The target is tRNA-specific adenosine deaminase from Methanomicrobia.

Target sequence: MDRFMKSAIEEATKGLSEGGIPIGSVLVKESRIIGKGHNQRIQKSDPMAHAEIDCLRNAGRIGSYKDTVLYSTLMPCYLCAGAVVQFGIKKVVVGESRTFEGALQ

Starting binder: NEYEEDPNTLIFIIEPGASWELVIEGFSEYVDSEEQYKELKKLEDALKEMRENPTIEHIEVFLNFKKHRLNFEVVYKQ

Folding the sequences together gives this model.
């Protein structure tokens, strides 16, 4: 498993331990994680607090999101895909969803 | 490759552990023609094969969000 996807899964697990929906994301630039996030819709009572959005907020103002790669443990929804496009992020890696599926069952 | 230079194309790298059902559901939101729904069916079959075929590294999906068209490539391990 890719080490960045492993970090995204760690974020998902952290969200689960907080009583939330276990979905995680990391943003990578030049082989470095520059932002991490997990779904906080339950924790913050915020319908917009998706993992991808939380990740981008935590990355903050970095000048340019060009040449970054977003790793997510779940396929992004329309809202998150729109943010990805608007920020100029070219690549999204969609990986292991086992944590999400386990929590739903 | 030409997808990386096309500002209207988003590249998804789908790993073997991803849920093919959720991936297909997600992409179905972006396409709107019979031709593209047939392409989704081919992608679904490829995603299912990736779960059983360890020689496949991942699947790359190229989504043109302006044209509502996608295509994909199966990437094999060296």
């Amino acid at each position: 498993m890719d080490r960045f996807m492993k970090s995204a899964i760690e974020e998902a697990t952290k969200g689960l331990s907080e009583g939330g929906i276990p979905i995680g994301s990391v943003l990578v630039k030049e082989s470095r994680i520059i932002g991490k996030g997990h779904n906080q819709r339950i924790q913050k009572s915020d319908p917009m607090a998706h993992a991808e959005i939380d990740c981008l907020r935590n990355a903050g103002r970095i000048g340019s999101y060009k040449d970054t790669v977003l790793y997510s443990t779940l396929m992004p929804c329309y809202l998150c895909a729109g943010a990805v496009v608007q920020f100029g992020i070219k690549k999204v890696v969609v990986g292991e969803s086992r944590t999400f599926e386990g929590a739903l069952q | 490759n030409e997808y990386e230079e096309d500002p209207n194309t988003l590249i998804f790298i789908i790993e073997p552990g991803a849920s093919w059902e959720l991936v297909i559901e997600g992409f179905s939101e972006y396409v709107d023609s019979e031709e593209q729904y047939k392409e989704l069916k081919k992608l679904e079959d490829a995603l299912k094969e990736m779960r059983e075929n360890p020689t496949i590294e991942h699947i790359e999906v190229f989504l043109n969000f302006k044209k509502h068209r996608l295509n994909f490539e199966v990437v094999y391990k060296q």

All structures and changes in binding described here are computed predictions, unconfirmed by measurement.

## Mutant 1

Problem: Binder strand residue L10 touches target V84, V85 and K90, while loop residue G17 skims target G95–S97. How does L10D with G17S compare with the starting template?

Solution: It ranks worse. S17 hydrogen-bonds to the target's E96 backbone, but D10 keeps only K90. A short, charged side chain probably suits the valine patch poorly.

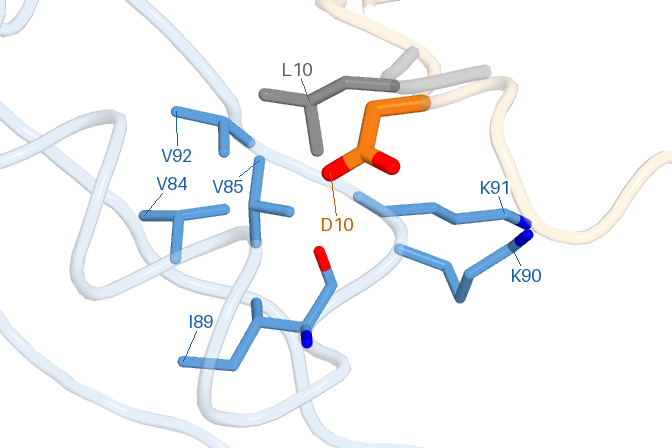
L10D beside target V84, V85 and K90, with old side chain gray, new orange and target residues blue. Throughout, dashed lines are the polar contacts of just the one model drawn; the discussion ignores those that don't recur across predictions.

## Mutant 2

Problem: Loop residue P7 grazes target K90, and helix residue F27 contacts target M75. What do P7A and F27L do?

Solution: The score holds level, so the template stays. L27 still meets M75, suggesting that leucine suffices. A7 gains a backbone hydrogen bond to K90, while binder Y3 and E4 lose contacts.

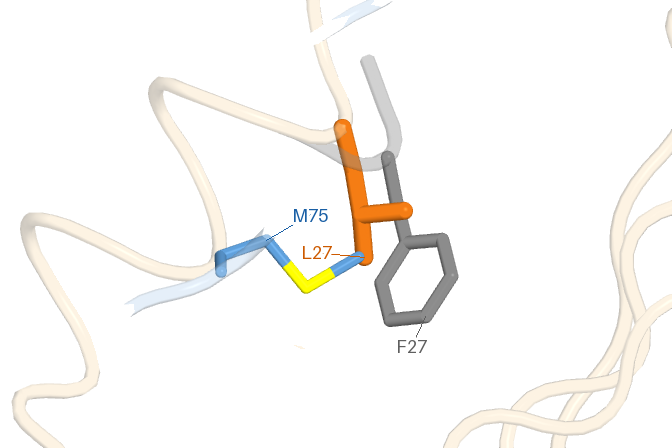
F27L beside target M75.

## Mutant 3

Problem: K38 and E52, in the binder's second helix, make no lasting target contact. What follows from K38I and E52K?

Solution: The mutant ranks about the same and is not kept. Both new residues also stay off the interface, which likely explains the indifference.

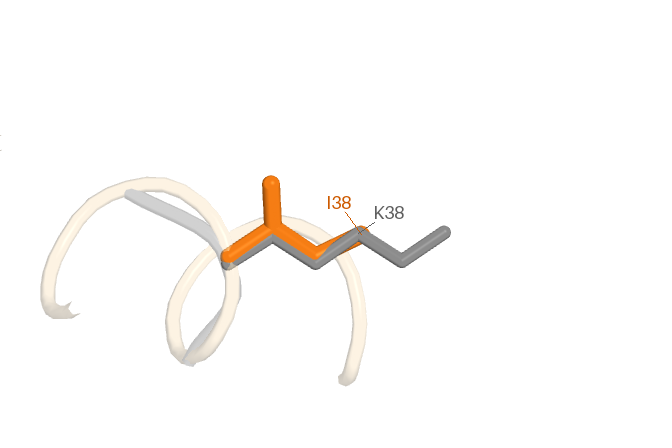
K38I, with no target residue close enough to draw.

## Mutant 4

Problem: Loop residue A18 rests against target V94 and G95, and helix residue E29 grazes target Y78. How do A18R and E29L fare?

Solution: They score far below the template. L29 remains marginal, while R18 leaves V94 and G95, and binder E15 and L22 lose contacts. Arginine may be too bulky for alanine's niche.

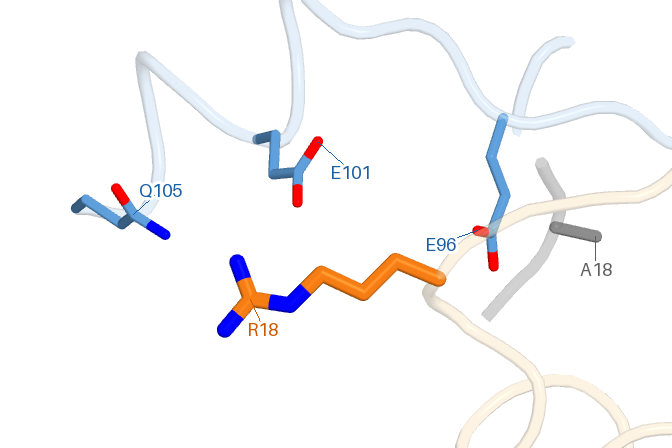
A18R near target E96, E101 and Q105, with the old binder overlaid on the new pose.

## Mutant 5

Problem: L10Q alters the leucine against target V84, V85 and K90, and E29D shortens the side chain near target Y78. What happens?

Solution: The calculation has no real preference, and the template stands. D29 remains peripheral. Q10 retains both valines and hydrogen-bonds to the target's I89 backbone. Longer than aspartate and uncharged, glutamine apparently can cover this patch.

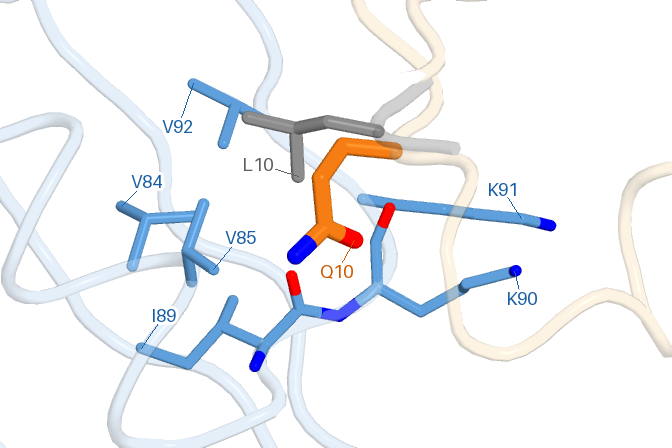
L10Q beside target V84, V85 and I89.

## Mutant 6

Problem: The backbone of loop residue Y3 hydrogen-bonds to target K90, while helix residue K41 has no steady partner. How do Y3D and K41P rank?

Solution: This mutant ranks better and becomes the template. Neither new residue holds a target contact. Binder Y30 gains target M75 and a hydrogen bond to the P76 backbone, while binder E4 loses its salt bridge to target K91. Any benefit seems indirect and cannot be assigned to either substitution.

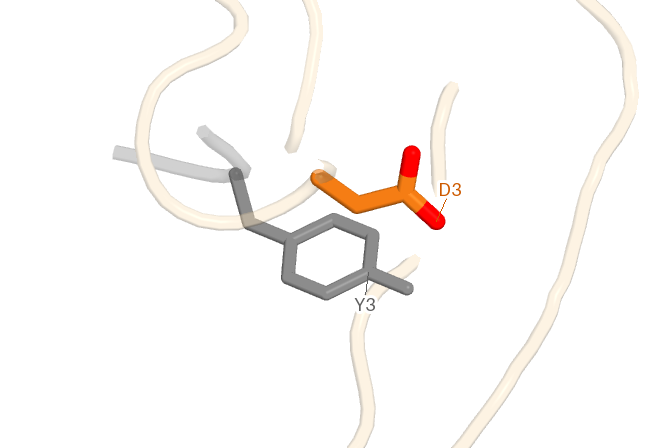
Y3D, with no target residue within drawing range.

## Mutant 7

Problem: Loop residue E5 brushes target K90, and helix residue V23 touches target M75. What is the effect of E5R and V23I?

Solution: The modelled interface deteriorates sharply. R5 has no steady partner, and I23 reaches both M75 and target V94. The contacts do not explain the drop, though arginine near the target's lysines or crowding by isoleucine might contribute.

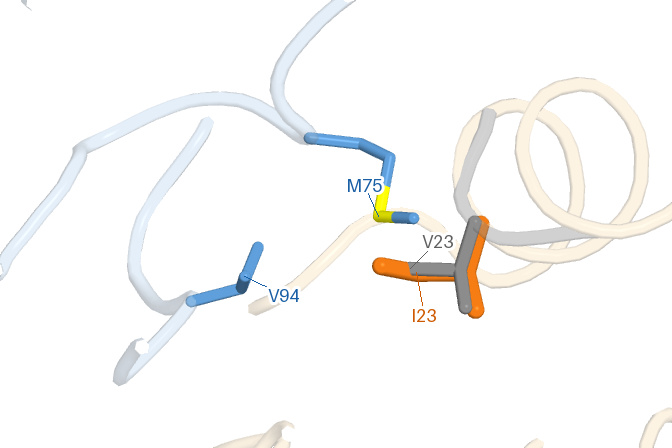
V23I beside target M75 and V94.

## Mutant 8

Problem: G17 lies lightly against target G95–S97, and V23 against target M75. How does the calculation treat G17Y with V23M?

Solution: It strongly disfavors them. Y17 reaches target M1, M5 and G95, and M23 trades M75 for V94. Binder E15, A18 and Y30 each lose a contact, so the added bulk may displace neighbors.

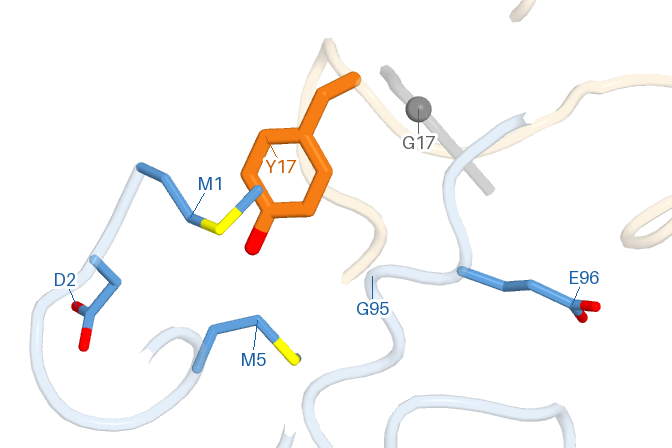
G17Y among target M1, M5 and G95.

## Mutant 9

Problem: Loop residue E15 touches target V93 and G95 and pairs its backbone with V94. Loop residue Y30 touches target M75, Y78 and A81 and hydrogen-bonds to the P76 backbone. What do E15P and Y30F do?

Solution: The mutant is inferior by the score. P15 touches V94 but, lacking an amide hydrogen, loses the pairing. F30 keeps broad contact but has no hydroxyl for P76. Either loss could matter, despite a new backbone bond to Y78.

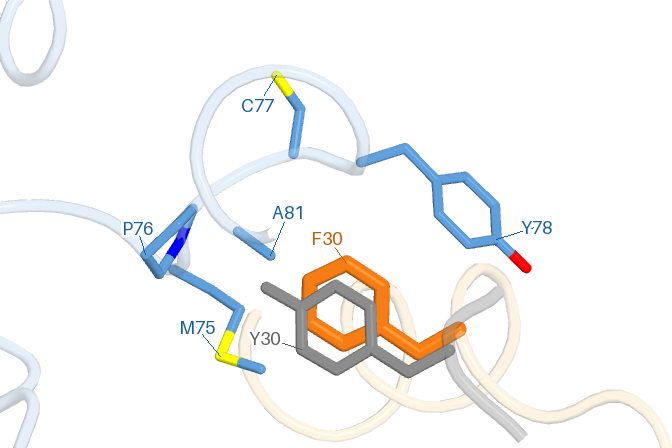
Y30F beside target M75–Y78 and A81.

## Mutant 10

Problem: F27 contacts target M75, while loop residue V31 has no steady partner. Where do F27L and V31P rank?

Solution: They score above the template, and both are carried forward. L27 keeps M75, P31 meets target Y78, and binder L10 gains target V85 and V92. Since F27L was neutral alongside P7A, proline is the likelier contributor, perhaps by stiffening the loop, but it is not tested alone.

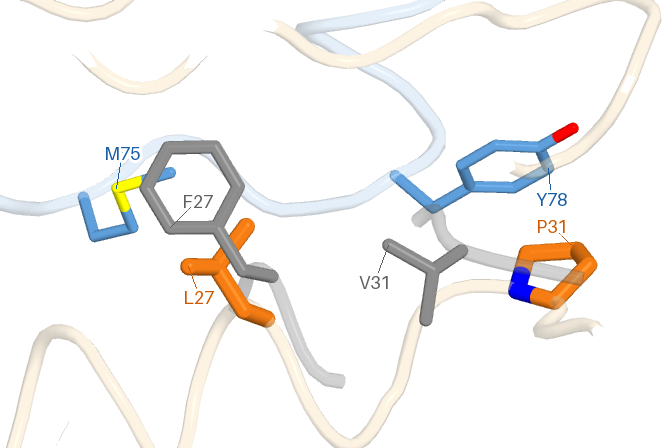
F27L and V31P with target M75 and Y78.

## Mutant 11

Problem: P7 grazes target V85 and K90. Y30 lies against target C77, Y78 and A81 and bonds to the P76 backbone. How do P7A and Y30L fare?

Solution: The mutant ranks far worse. A7 makes a backbone bond to K90, but L30 retains only Y78. With P7A tolerated earlier, losing tyrosine's ring and hydroxyl is the probable cause.

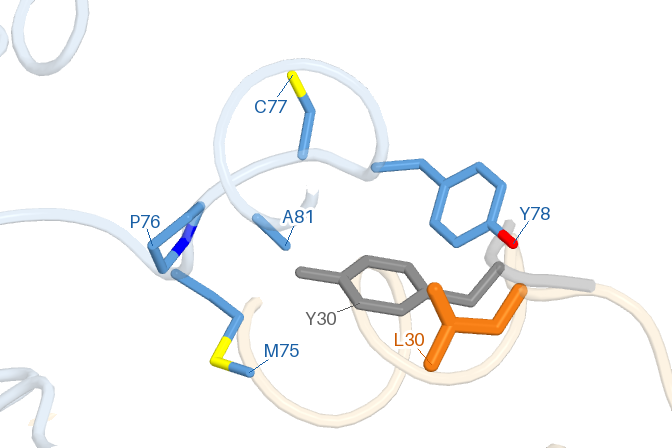
Y30L beside target P76, C77, Y78 and A81.

## Mutant 12

Problem: V23 only skims target M75 and V94, while Y30 engages target P76–Y78 and A81. What comes of V23A with Y30F?

Solution: The pair is disfavored by the calculation. A23 scarcely reaches M75, and F30 keeps C77, Y78 and A81 but loses the P76 hydrogen bond. This again points to the hydroxyl, although V23A may share the cost.

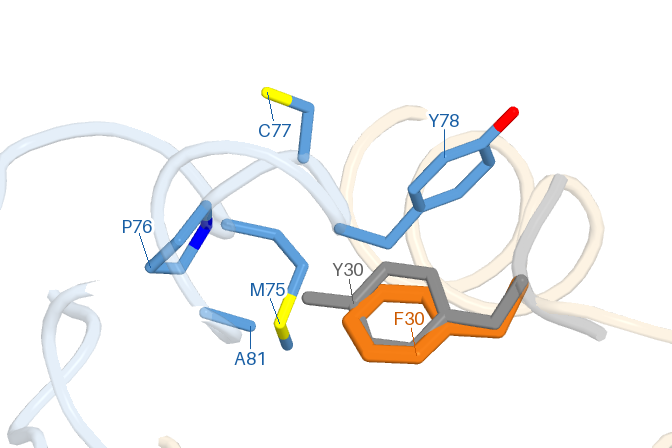
Y30F near target P76, C77, Y78 and A81.

## Mutant 13

Problem: E15 lies along target V93–G95, and helix residue L22 touches target L74 and F100. What do E15W and L22E change?

Solution: The ranking barely moves, and the template remains. W15 preserves backbone pairing with V94 and reaches target D2 and M5, while E22 keeps only L74. Both positions may be tolerant, or their effects may cancel.

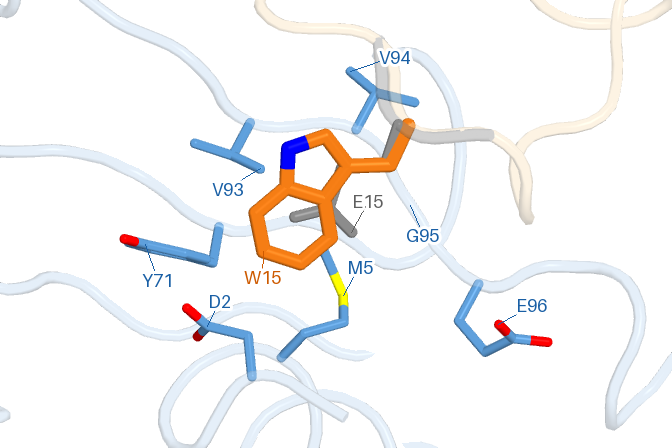
E15W beside target D2, M5, V93 and V94.

## Mutant 14

Problem: L10 now contacts target A81, V84, V85, K90 and V92, and Y30 engages target P76–Y78 and A81. How do L10Q and Y30R score?

Solution: They fall far below the template. Q10 keeps only V85, R30 only Y78, and binder F65 loses Y78 and A81. Arginine probably cannot replace the ring on this largely nonpolar surface. Glutamine, tolerated earlier, may also cost more in this template.

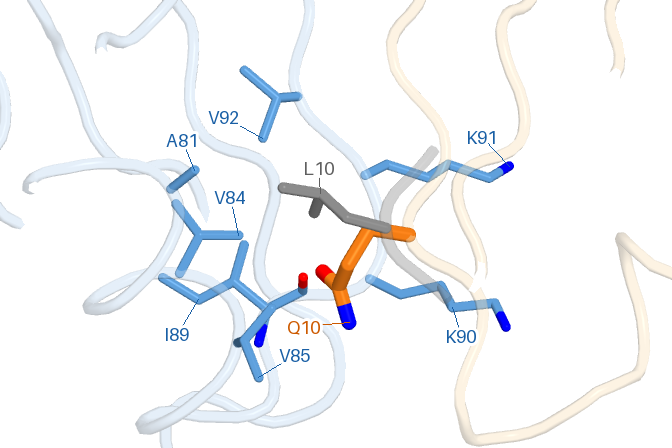
L10Q among target A81, V84, V85 and V92.

## Mutant 15

Problem: D3 grazes target K90, and strand residue I14 sits against target V94. What results from D3E and I14R?

Solution: The mutant is far inferior by the score. No reliable bound arrangement emerges, so its contacts cannot be read. Placing a charge at a nonpolar strand position seems a likelier cause than the conservative D3E.

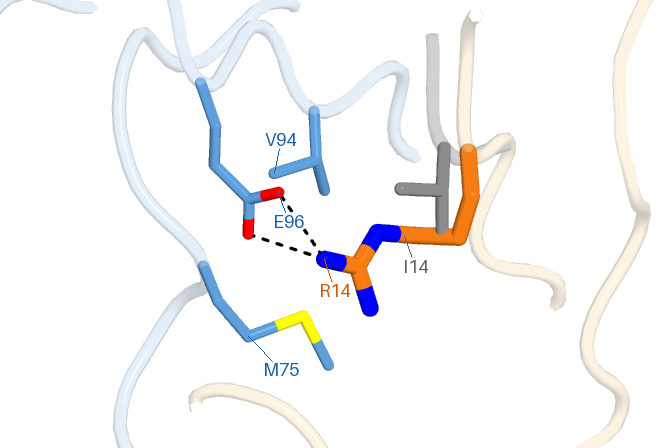
I14R with target M75, V94 and E96.

## Mutant 16

Problem: Y30 engages target P76–Y78 and A81, and loop residue F65 covers target Y78, A81 and V85. How does the interface respond to Y30N and F65S?

Solution: The modelled interface deteriorates greatly. N30 holds only Y78, and S65 loses steady contact. Small polar side chains presumably leave the target helix's nonpolar face uncovered.

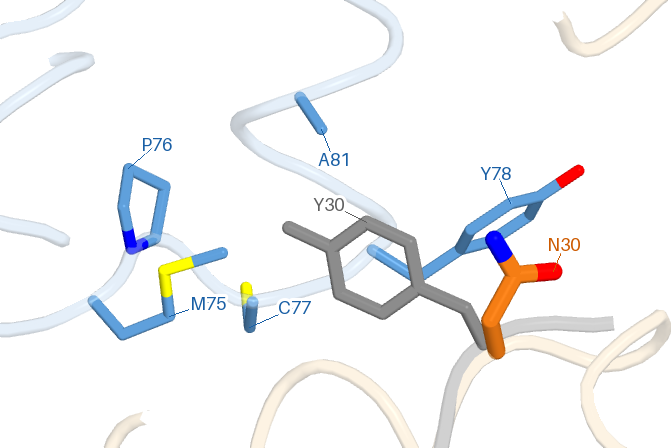
Y30N near target P76, Y78 and A81.

## Mutant 17

Problem: E15 runs along target V93–G95, and loop residue S19 brushes target S97 and E101. Where do E15R and S19T leave the design?

Solution: It ranks about level, so neither substitution is kept. R15 retains the V94 pairing and forms a salt bridge with target D2, and T19 hydrogen-bonds to S97. Binder A18 and L22 lose nonpolar contacts, possibly offsetting those gains.

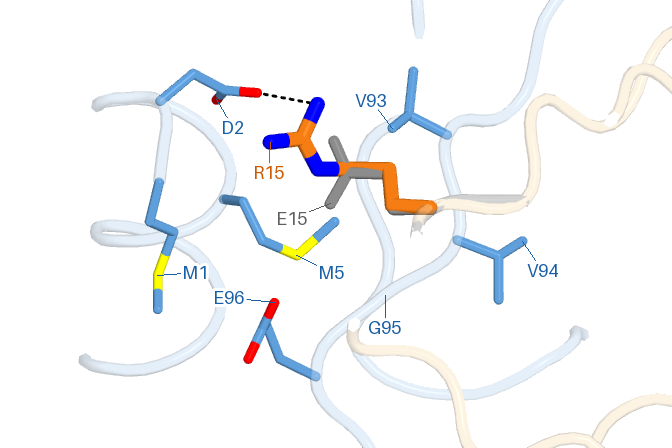
E15R beside target D2 and V93–G95.

## What the predictions favor

The best design is mutant 10, carrying Y3D, F27L, V31P and K41P. It ranks far better than the start, and its interface is predicted with confidence.

Final binder: NEDEEDPNTLIFIIEPGASWELVIEGLSEYPDSEEQYKELPKLEDALKEMRENPTIEHIEVFLNFKKHRLNFEVVYKQ

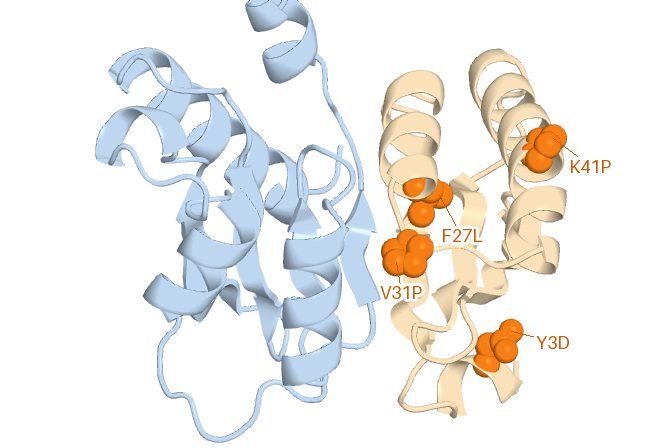
The final complex, with target pale blue, binder pale orange and substituted side chains as orange spheres.

The predictions favor a binder strand whose backbone, at I11, I13 and the following E15, pairs with target K90, V92 and V94. Nonpolar side chains accompany it: L10 against target V84 and V85, F12 against M75, and I14 and a small A18 against V94. Position 15 accepts glutamate, tryptophan or arginine, all of which preserve the pairing.

Around target Y78 and A81, the calculation prefers binder Y30, with its ring and its hydrogen bond to P76, flanked by P31 and F65. Leucine at binder position 27 suffices for target M75.

Every mutant replacing Y30 or V23 ranks worse, as do those with aspartate at 10, arginine at 14 or 18, proline at 15, tyrosine at 17 or serine at 65. Because substitutions come in pairs, each of these cautions is an inference. Extra hydrogen bonds or salt bridges at the rim bring no clear predicted gain when nonpolar contacts are lost.